# A nanobody against the molybdopterin synthase sulfur carrier subunit

A phenylalanine sits just ahead of the closing Ser-Gly-Gly of the molybdopterin synthase sulfur carrier subunit from Bacteroidota, the target of this 119-residue nanobody. All structures here are computed, as is every judgement that a mutation strengthens, weakens or preserves binding; nothing is measured.

Target sequence: MKTQKLKILFFGMTAEASGCRELQTDCLPTTGDLQKTLLEKFPLLKTQNFTLAVNEQVVNHGLHPLEAGDEIALLPPFSGG

Starting nanobody: QVQLVESGGGLVQAGGSLRLSCAASGSTADFEAMGWYRQAPGKQRELVATILLGRYTVYADSVKGRFTISRDNAKNTVYLQMNSLKPEDTAVYYCRHALGLDPDSPFYWGQGTQVTVSS

A model of the two together, with the target as the first chain:
């Protein structure tokens, strides 16, 4: 088990759905693995569309690798147009 | 009431650089999305770059690594630094700011500024 964790920040409706603004969790290999874990832990997120950012950069897919100490934000959905 | 004014467009040779500015006036509201779109002749308007919540950046794949979005300390002006310009970047560039990230949140467009990249 890794000794370092991921820092998760929840914004807007994702904070309401999770009941918290910040969470630390065990590191997982990819953004897809993390999203699956968060949806299992916070079922109300399943009814939400949201956008992920890793270390302040928005990512568009579930294959983005994660490292211990990374900061992940769950943002309200943003459509580029 | 809110007005967005773009500046910094022009004609530049391929490989050159331009810096676009978008100044907001008429309101002190904090925008949750501040960014740039572009429209080339005969094409749909497309996202170029945006800053979400003042921190989180989004870039179109076609400009990633060449363009950088930023904001000034006064929070009234957003910039797009455009490096390594290509003829394909030729378009009218529009500033777009939204008060919230939700799709039904109020948003504003600027008038547009022409960027032309010659070969």
């Amino acid at each position: 088990m890794k000794t370092q964790k991921l820092k998760i920040l929840f914004f807007g409706m994702t904070a309401e759905a999770s009941g918290c603004r910040e969470l630390q969790t065990d590191c997982l290999p990819t953004t897809g693995d993390l999203q699956k874990t968060l949806l299992e832990k916070f079922p109300l997120l399943k009814t939400q569309n949201f956008t992920l950012a890793v270390n302040e950069q928005v990512v568009n897919h579930g294959l983005h690798p994660l490292e211990a100490g990374d900061e992940i934000a769950l943002l309200p959905p943003f459509s580029g147009g | 009431q809110v007005q967005l004014v773009e500046s910094g467009g022009g004609l530049v040779q391929a490989g050159g650089s331009l810096r676009l500015s978008c100044a907001a006036s008429g309101s002190t509201a904090d925008f949750e999305a501040m960014g740039w779109y572009r429209q080339a002749p005969g094409k749909q308007r497309e996202l170029v770059a945006t800053i979400l919540l003042g921190r989180y950046t989004v870039y179109a794949d076609s400009v990633k690594g060449r363009f950088t979005i930023s904001r000034d300390n006064a929070k009234n002006t957003v910039y797009l630094q455009m490096n390594s310009l290509k003829p394909e970047d030729t378009a009218v560039y529009y500033c777009r700011h939204a008060l919230g990230l939700d799709p039904d949140s109020p948003f504003y467009w600027g008038q547009g500024t022409q960027v032309t990249v010659s070969s």

Residues are numbered sequentially along each chain, not by an antibody scheme. The tail phenylalanine is target Phe78, and it initially meets binder Thr50 and Leu52 in CDR2. Binder Tyr56 lies on a mostly nonpolar patch formed by target Phe11, Ala53, Ala73 and Leu75, while binder Arg55 pairs with target Glu56 and Glu71. From CDR3, Leu101 reaches target Pro76.

Each step mutates the current lead, the best design so far, and is compared with it.

## Thr50Ser + Tyr56Phe

With Thr50Ser + Tyr56Phe in CDR2, the binder is predicted to outperform the starting design. Binder Phe56 keeps the tyrosine's contacts with target Phe11, Ala53, Glu56, Ala73 and Leu75, while the smaller Ser50 only grazes target Phe78. Shedding a hydroxyl plausibly suits the nonpolar patch, although this step cannot separate the two mutations. Both enter the current lead.

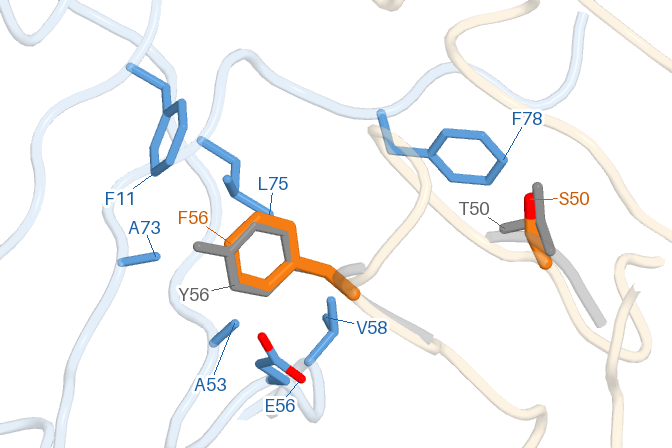
Thr50Ser + Tyr56Phe near target Phe11, Ala53, Leu75 and Phe78, with old side chains in gray, new ones in orange and target residues in blue. Throughout, dashed lines are the polar contacts of just the one model drawn; the description keeps to bonds found in a majority of the models.

## Thr57Leu

Introduced into CDR2, Thr57Leu preserves predicted binding. Binder residue 57 forms backbone-to-backbone hydrogen bonds with target Glu56 and Val58, and leucine makes them just as threonine does. Such bonds need no particular side chain, which may explain the tolerance. The current lead keeps Thr57.

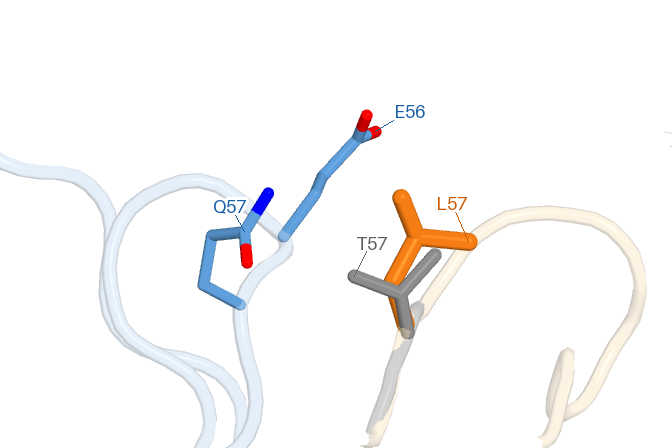
Thr57Leu beside target Glu56 and Gln57.

## Phe56Leu + Val58Ile

The binder with Phe56Leu + Val58Ile falls far short of the current lead in the predictions. In the lead, binder Phe56 covers the nonpolar patch and binder Val58 rests against the target's own Val58. The variant cannot be placed reliably, so its contacts are unknown. Leucine may cover the patch less well than a flat ring, or isoleucine may crowd its neighbours. Neither is kept.

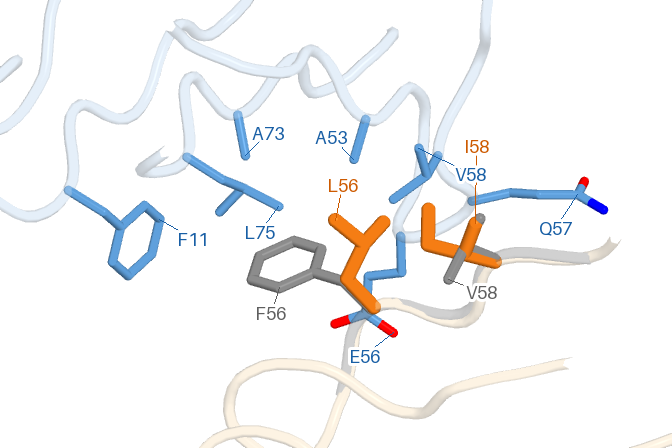
Phe56Leu + Val58Ile laid onto the earlier design's pose, near target Phe11, Ala53, Val58 and Leu75.

## Val58Ser + Leu101Thr

The Val58Ser + Leu101Thr variant is modelled to bind much less tightly than the current lead. It replaces the binder's hydrophobic contacts with target Val58 and Pro76 by small polar side chains, and no dependable pose emerges. Losing nonpolar surface in both CDR2 and CDR3 is a plausible cause, but the share of each is unknown. The pair is dropped.

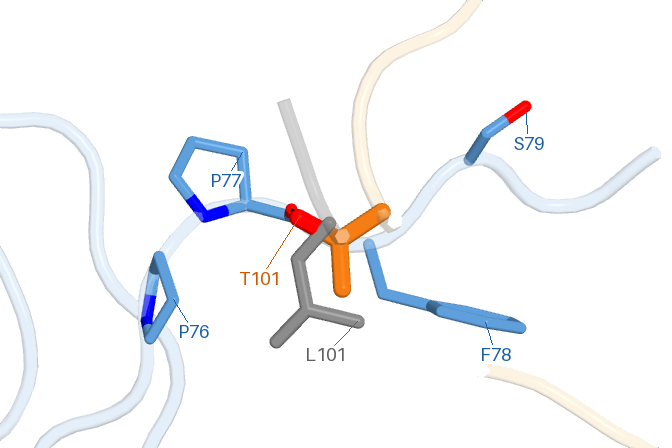
Leu101Thr beside target Pro76, Pro77, Phe78 and Ser79.

## Leu101Ile

The Leu101Ile variant is expected to bind about as strongly as the current lead. Isoleucine retains the contact with target Pro76 and also reaches target Phe11. Further along CDR3, binder Asp102 gains a hydrogen bond to the backbone of target Met13, and binder Pro103 settles against target Met13 and Pro77. These additions bring no clear benefit, so a longer contact list need not mean a better design. Leu101 stays.

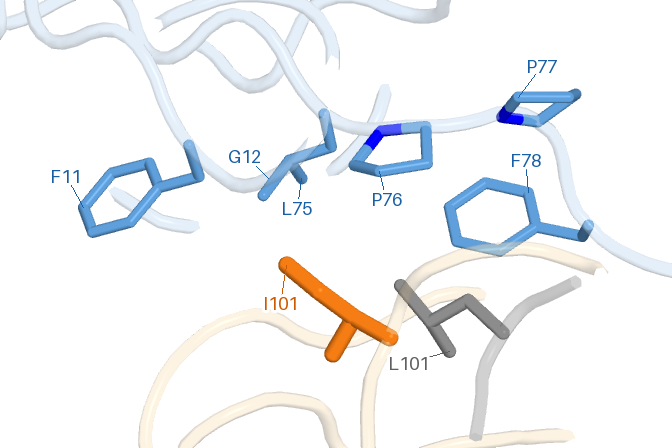
Leu101Ile near target Phe11, Leu75, Pro76 and Phe78.

## Thr57Asn

The computed verdict on Thr57Asn is improved binding. Asparagine makes the same main-chain hydrogen bonds to target Glu56 and Val58 as threonine, so the contacts do not explain the gain. An effect on the local shape of CDR2 is possible. Asn57 joins the current lead.

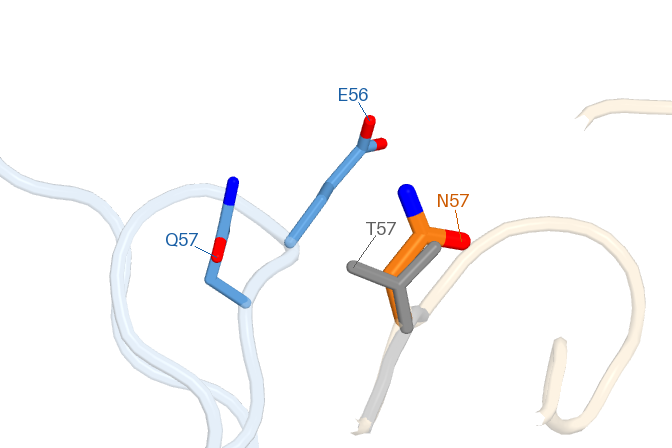
Thr57Asn beside target Glu56 and Gln57.

## Phe56Val + Val58Phe

Given Phe56Val + Val58Phe, the binder is predicted to underperform the current lead by a wide margin. The lead has its ring on the nonpolar patch and its Val58 against target Val58 and Phe78. Exchanging the two keeps the overall composition but leaves no trustworthy pose. Valine is probably too short for the patch, and phenylalanine may be too bulky at binder position 58; either could account for the loss. The exchange is discarded.

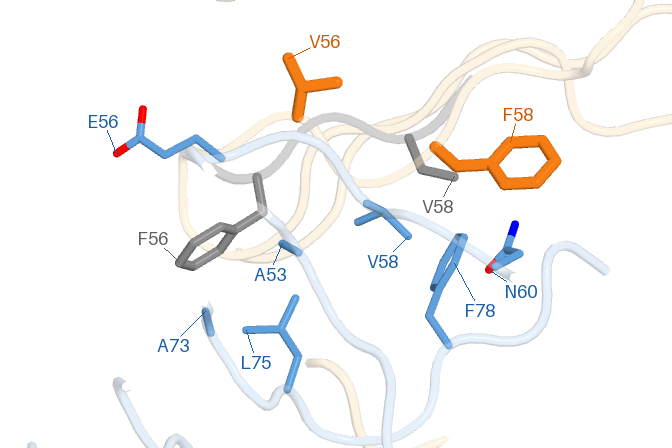
Phe56Val + Val58Phe laid onto the earlier design's pose, near target Ala53, Val58, Leu75 and Phe78.

## Pro103Tyr

Built into CDR3, Pro103Tyr leaves modelled binding about where it was. Proline only brushes target Ser79, and the much larger tyrosine does no more. The position appears to lie at the rim of the interface, where an aromatic ring finds little to cover. The current lead keeps Pro103.

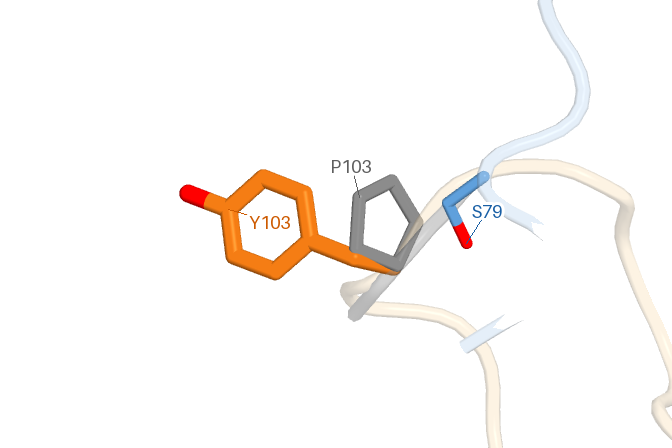
Pro103Tyr beside target Ser79.

## Phe107His

The binder with Phe107His is predicted to outbind the current lead. Neither residue at this CDR3 position makes a lasting contact with the target, so direct interactions cannot account for the result. The more polar ring might alter how the loop sits against the nanobody's own framework. His107 is carried forward.

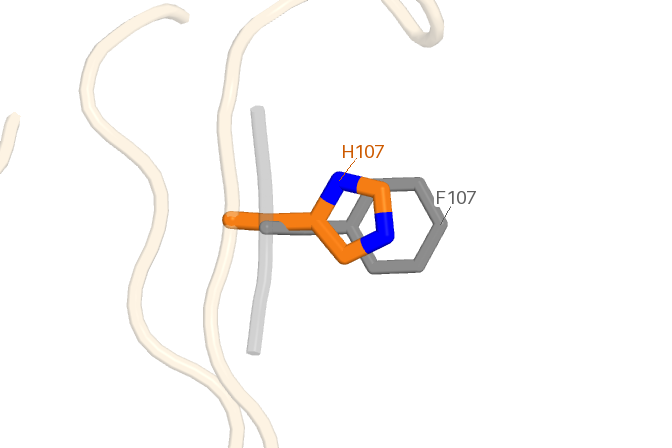
Phe107His, with no target residue close enough to be drawn.

## Phe56Tyr

The Phe56Tyr variant is computed to bind far less tightly than the current lead. Tyrosine touches the same target residues as phenylalanine: Phe11, Ala53, Glu56, Ala73 and Leu75. The likely cost is its hydroxyl, which would give up water without finding a good partner on a largely nonpolar surface. This isolated reversal suggests that Tyr56Phe contributed to the gain in the first step, although the rest of the binder has since changed. Phe56 stays.

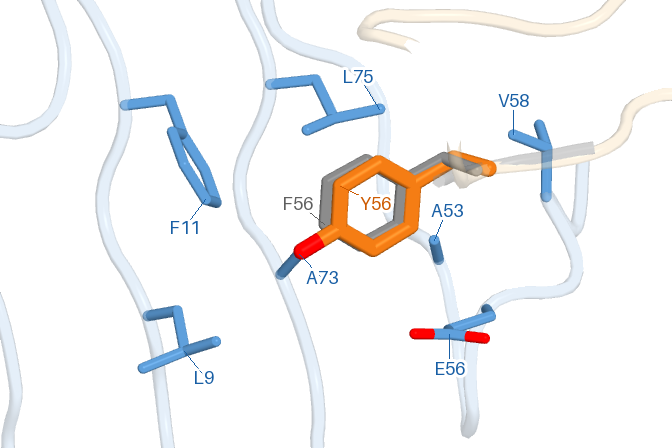
Phe56Tyr among target Leu9, Phe11, Ala53, Ala73 and Leu75.

## Tyr59Leu

The Tyr59Leu variant is expected to bind as strongly as the current lead. At this end of CDR2, tyrosine has only a glancing contact with target Gln57, and leucine makes no persistent contact at all. Elsewhere, binder Pro103 closes in on target Ser79. Both changes seem too peripheral to matter, and Tyr59 is retained.

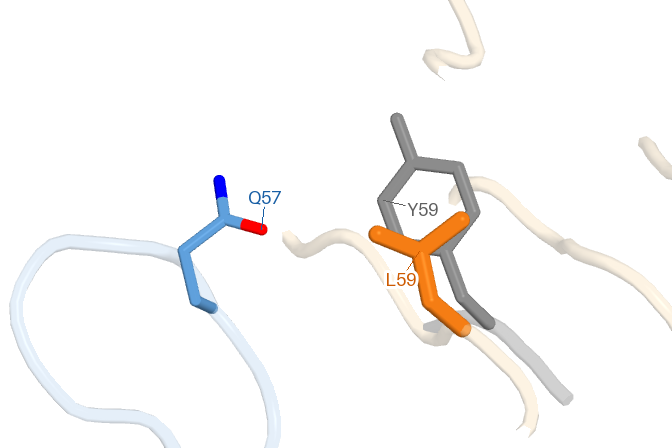
Tyr59Leu near target Gln57.

## Arg55Ala

For Arg55Ala, the predicted verdict is sharply reduced binding. Binder Arg55 forms salt bridges with target Glu56 and Glu71, and alanine has neither the charge nor the reach to replace them. The variant has no reliable placement on the target, which suggests that this charge pairing helps fix CDR2 in position. Arg55 stays.

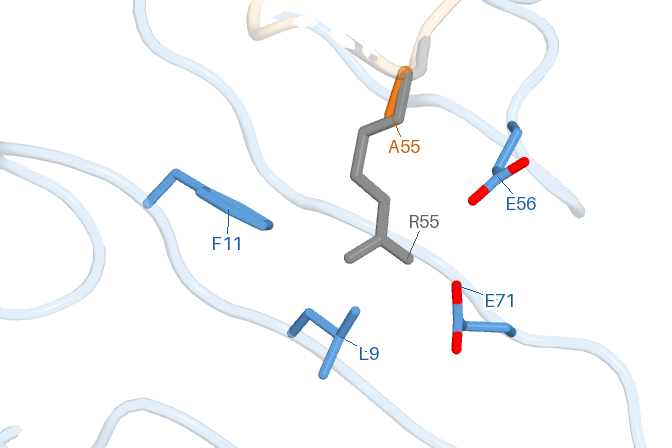
Arg55Ala laid onto the earlier design's pose, near target Glu56 and Glu71.

## Asn57Tyr

With Asn57Tyr, the binder is predicted to underperform the current lead. The backbone hydrogen bonds to target Glu56 and Val58 survive, so the contacts again give no explanation. Threonine, leucine, asparagine and tyrosine all make these bonds yet do not all fare alike, which points to a subtler side-chain effect. The lead keeps Asn57.

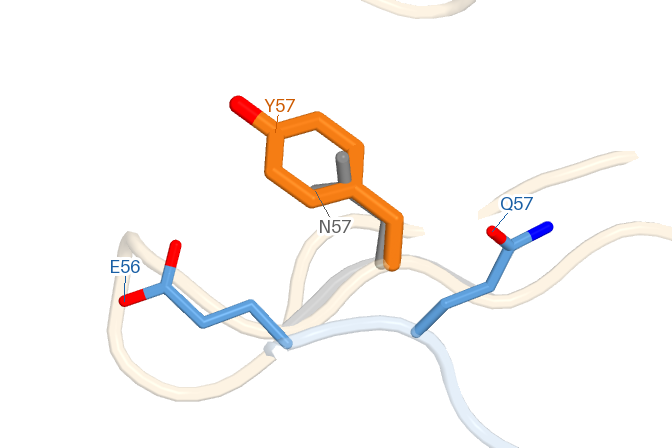
Asn57Tyr beside target Glu56 and Gln57.

## Arg55Asp

Placed in the current lead, Arg55Asp greatly loosens modelled binding. The salt bridges to target Glu56 and Glu71 disappear, aspartate finds no stable partner, and the pose shifts. Binder Phe56 loses target Ala53, Glu56 and Leu75 and picks up target Leu9. Binder Leu52 now meets target Phe11, and binder Val58 meets target Leu75.

Repulsion from the glutamates may contribute, but neutral alanine also fares badly, so losing the arginine is the simpler explanation. The mutation is not kept.

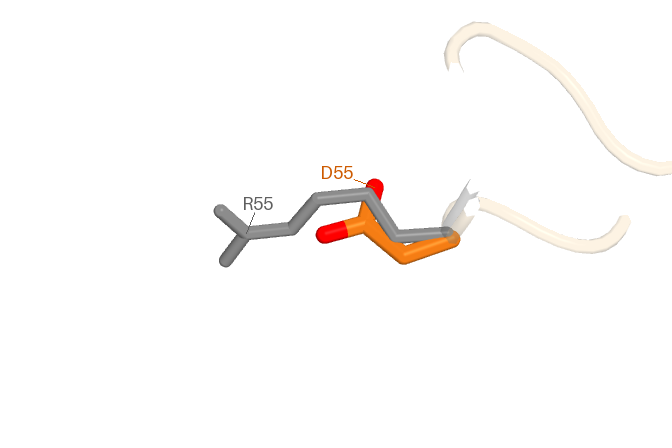
Arg55Asp with the old binder laid onto the new pose, and no target residue close enough to be drawn.

## Val58Ala + Asp102Ser

The binder with Val58Ala + Asp102Ser matches the current lead in predicted binding. Alanine still touches target Val58 but no longer reaches target Phe78, and neither residue at binder position 102 holds a contact with the target. A smaller nonpolar side chain therefore seems acceptable at binder position 58, unless the serine is offsetting a loss. The lead is unchanged.

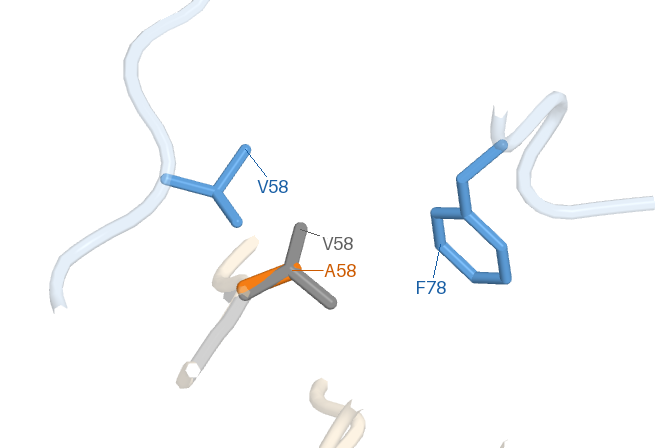
Val58Ala near target Val58 and Phe78.

## Asn57Arg + Leu101Phe

The Asn57Arg + Leu101Phe variant is predicted to bind more tightly than the current lead. Binder Arg57 keeps the backbone hydrogen bonds to target Glu56 and Val58, without adding a salt bridge. In the lead, binder Leu101 touches target Pro76 and Phe78, and phenylalanine extends this to Pro77. Aromatic rings stack well against prolines, which offers a plausible reason for the gain, but neither mutation is tested alone. Both are carried forward.

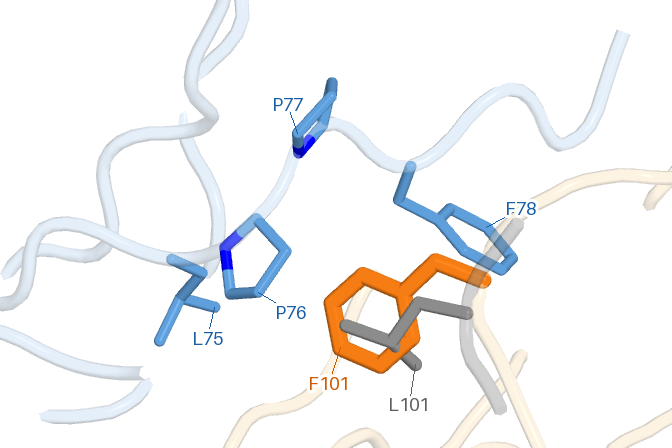
Leu101Phe beside target Leu75, Pro76, Pro77 and Phe78.

## The resulting design

The Asn57Arg + Leu101Phe variant is the best design overall. Relative to the start it carries Thr50Ser + Tyr56Phe + Thr57Arg + Leu101Phe + Phe107His, and it is predicted to bind far better, with a confidently modelled interface.

Final nanobody: QVQLVESGGGLVQAGGSLRLSCAASGSTADFEAMGWYRQAPGKQRELVASILLGRFRVYADSVKGRFTISRDNAKNTVYLQMNSLKPEDTAVYYCRHALGFDPDSPHYWGQGTQVTVSS

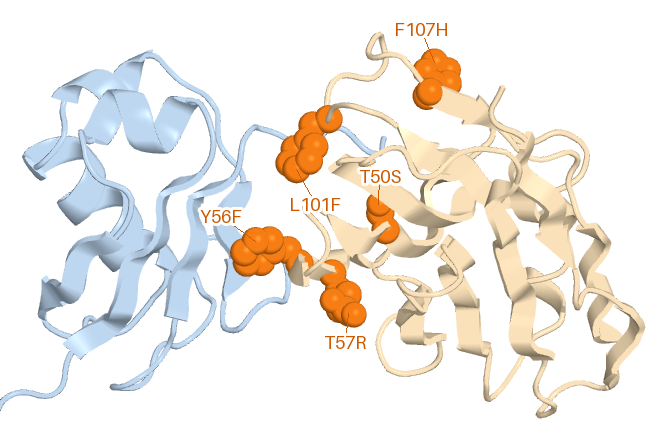
The whole final complex, with the target in pale blue, the binder in pale orange and the side chains that differ from the start as orange spheres.

## What this target wants from a binder

The predictions favor an interface centred on CDR2, with arginine at binder position 55 to pair with target Glu56 and Glu71, and phenylalanine at 56 to cover target Phe11, Ala53, Ala73 and Leu75. Binder position 57 supplies backbone hydrogen bonds. Asparagine does well there, as does arginine in the company of Phe101. Position 58 suits a small nonpolar residue facing target Val58.

Along the target's tail, the favored design surrounds Phe78 with binder Leu47, Ser50, Leu52, Val58 and Phe101, the last also spanning target Pro76 and Pro77. Histidine is preferred at binder position 107 for reasons the contacts leave open, while the substitutions tried at 59 and 103 make little difference.

The predictions argue against alanine or aspartate at binder position 55 and tyrosine at 56 or 57. They also disfavor an aliphatic residue at 56 combined with a larger one at 58, and small polar residues at 58 and 101 together.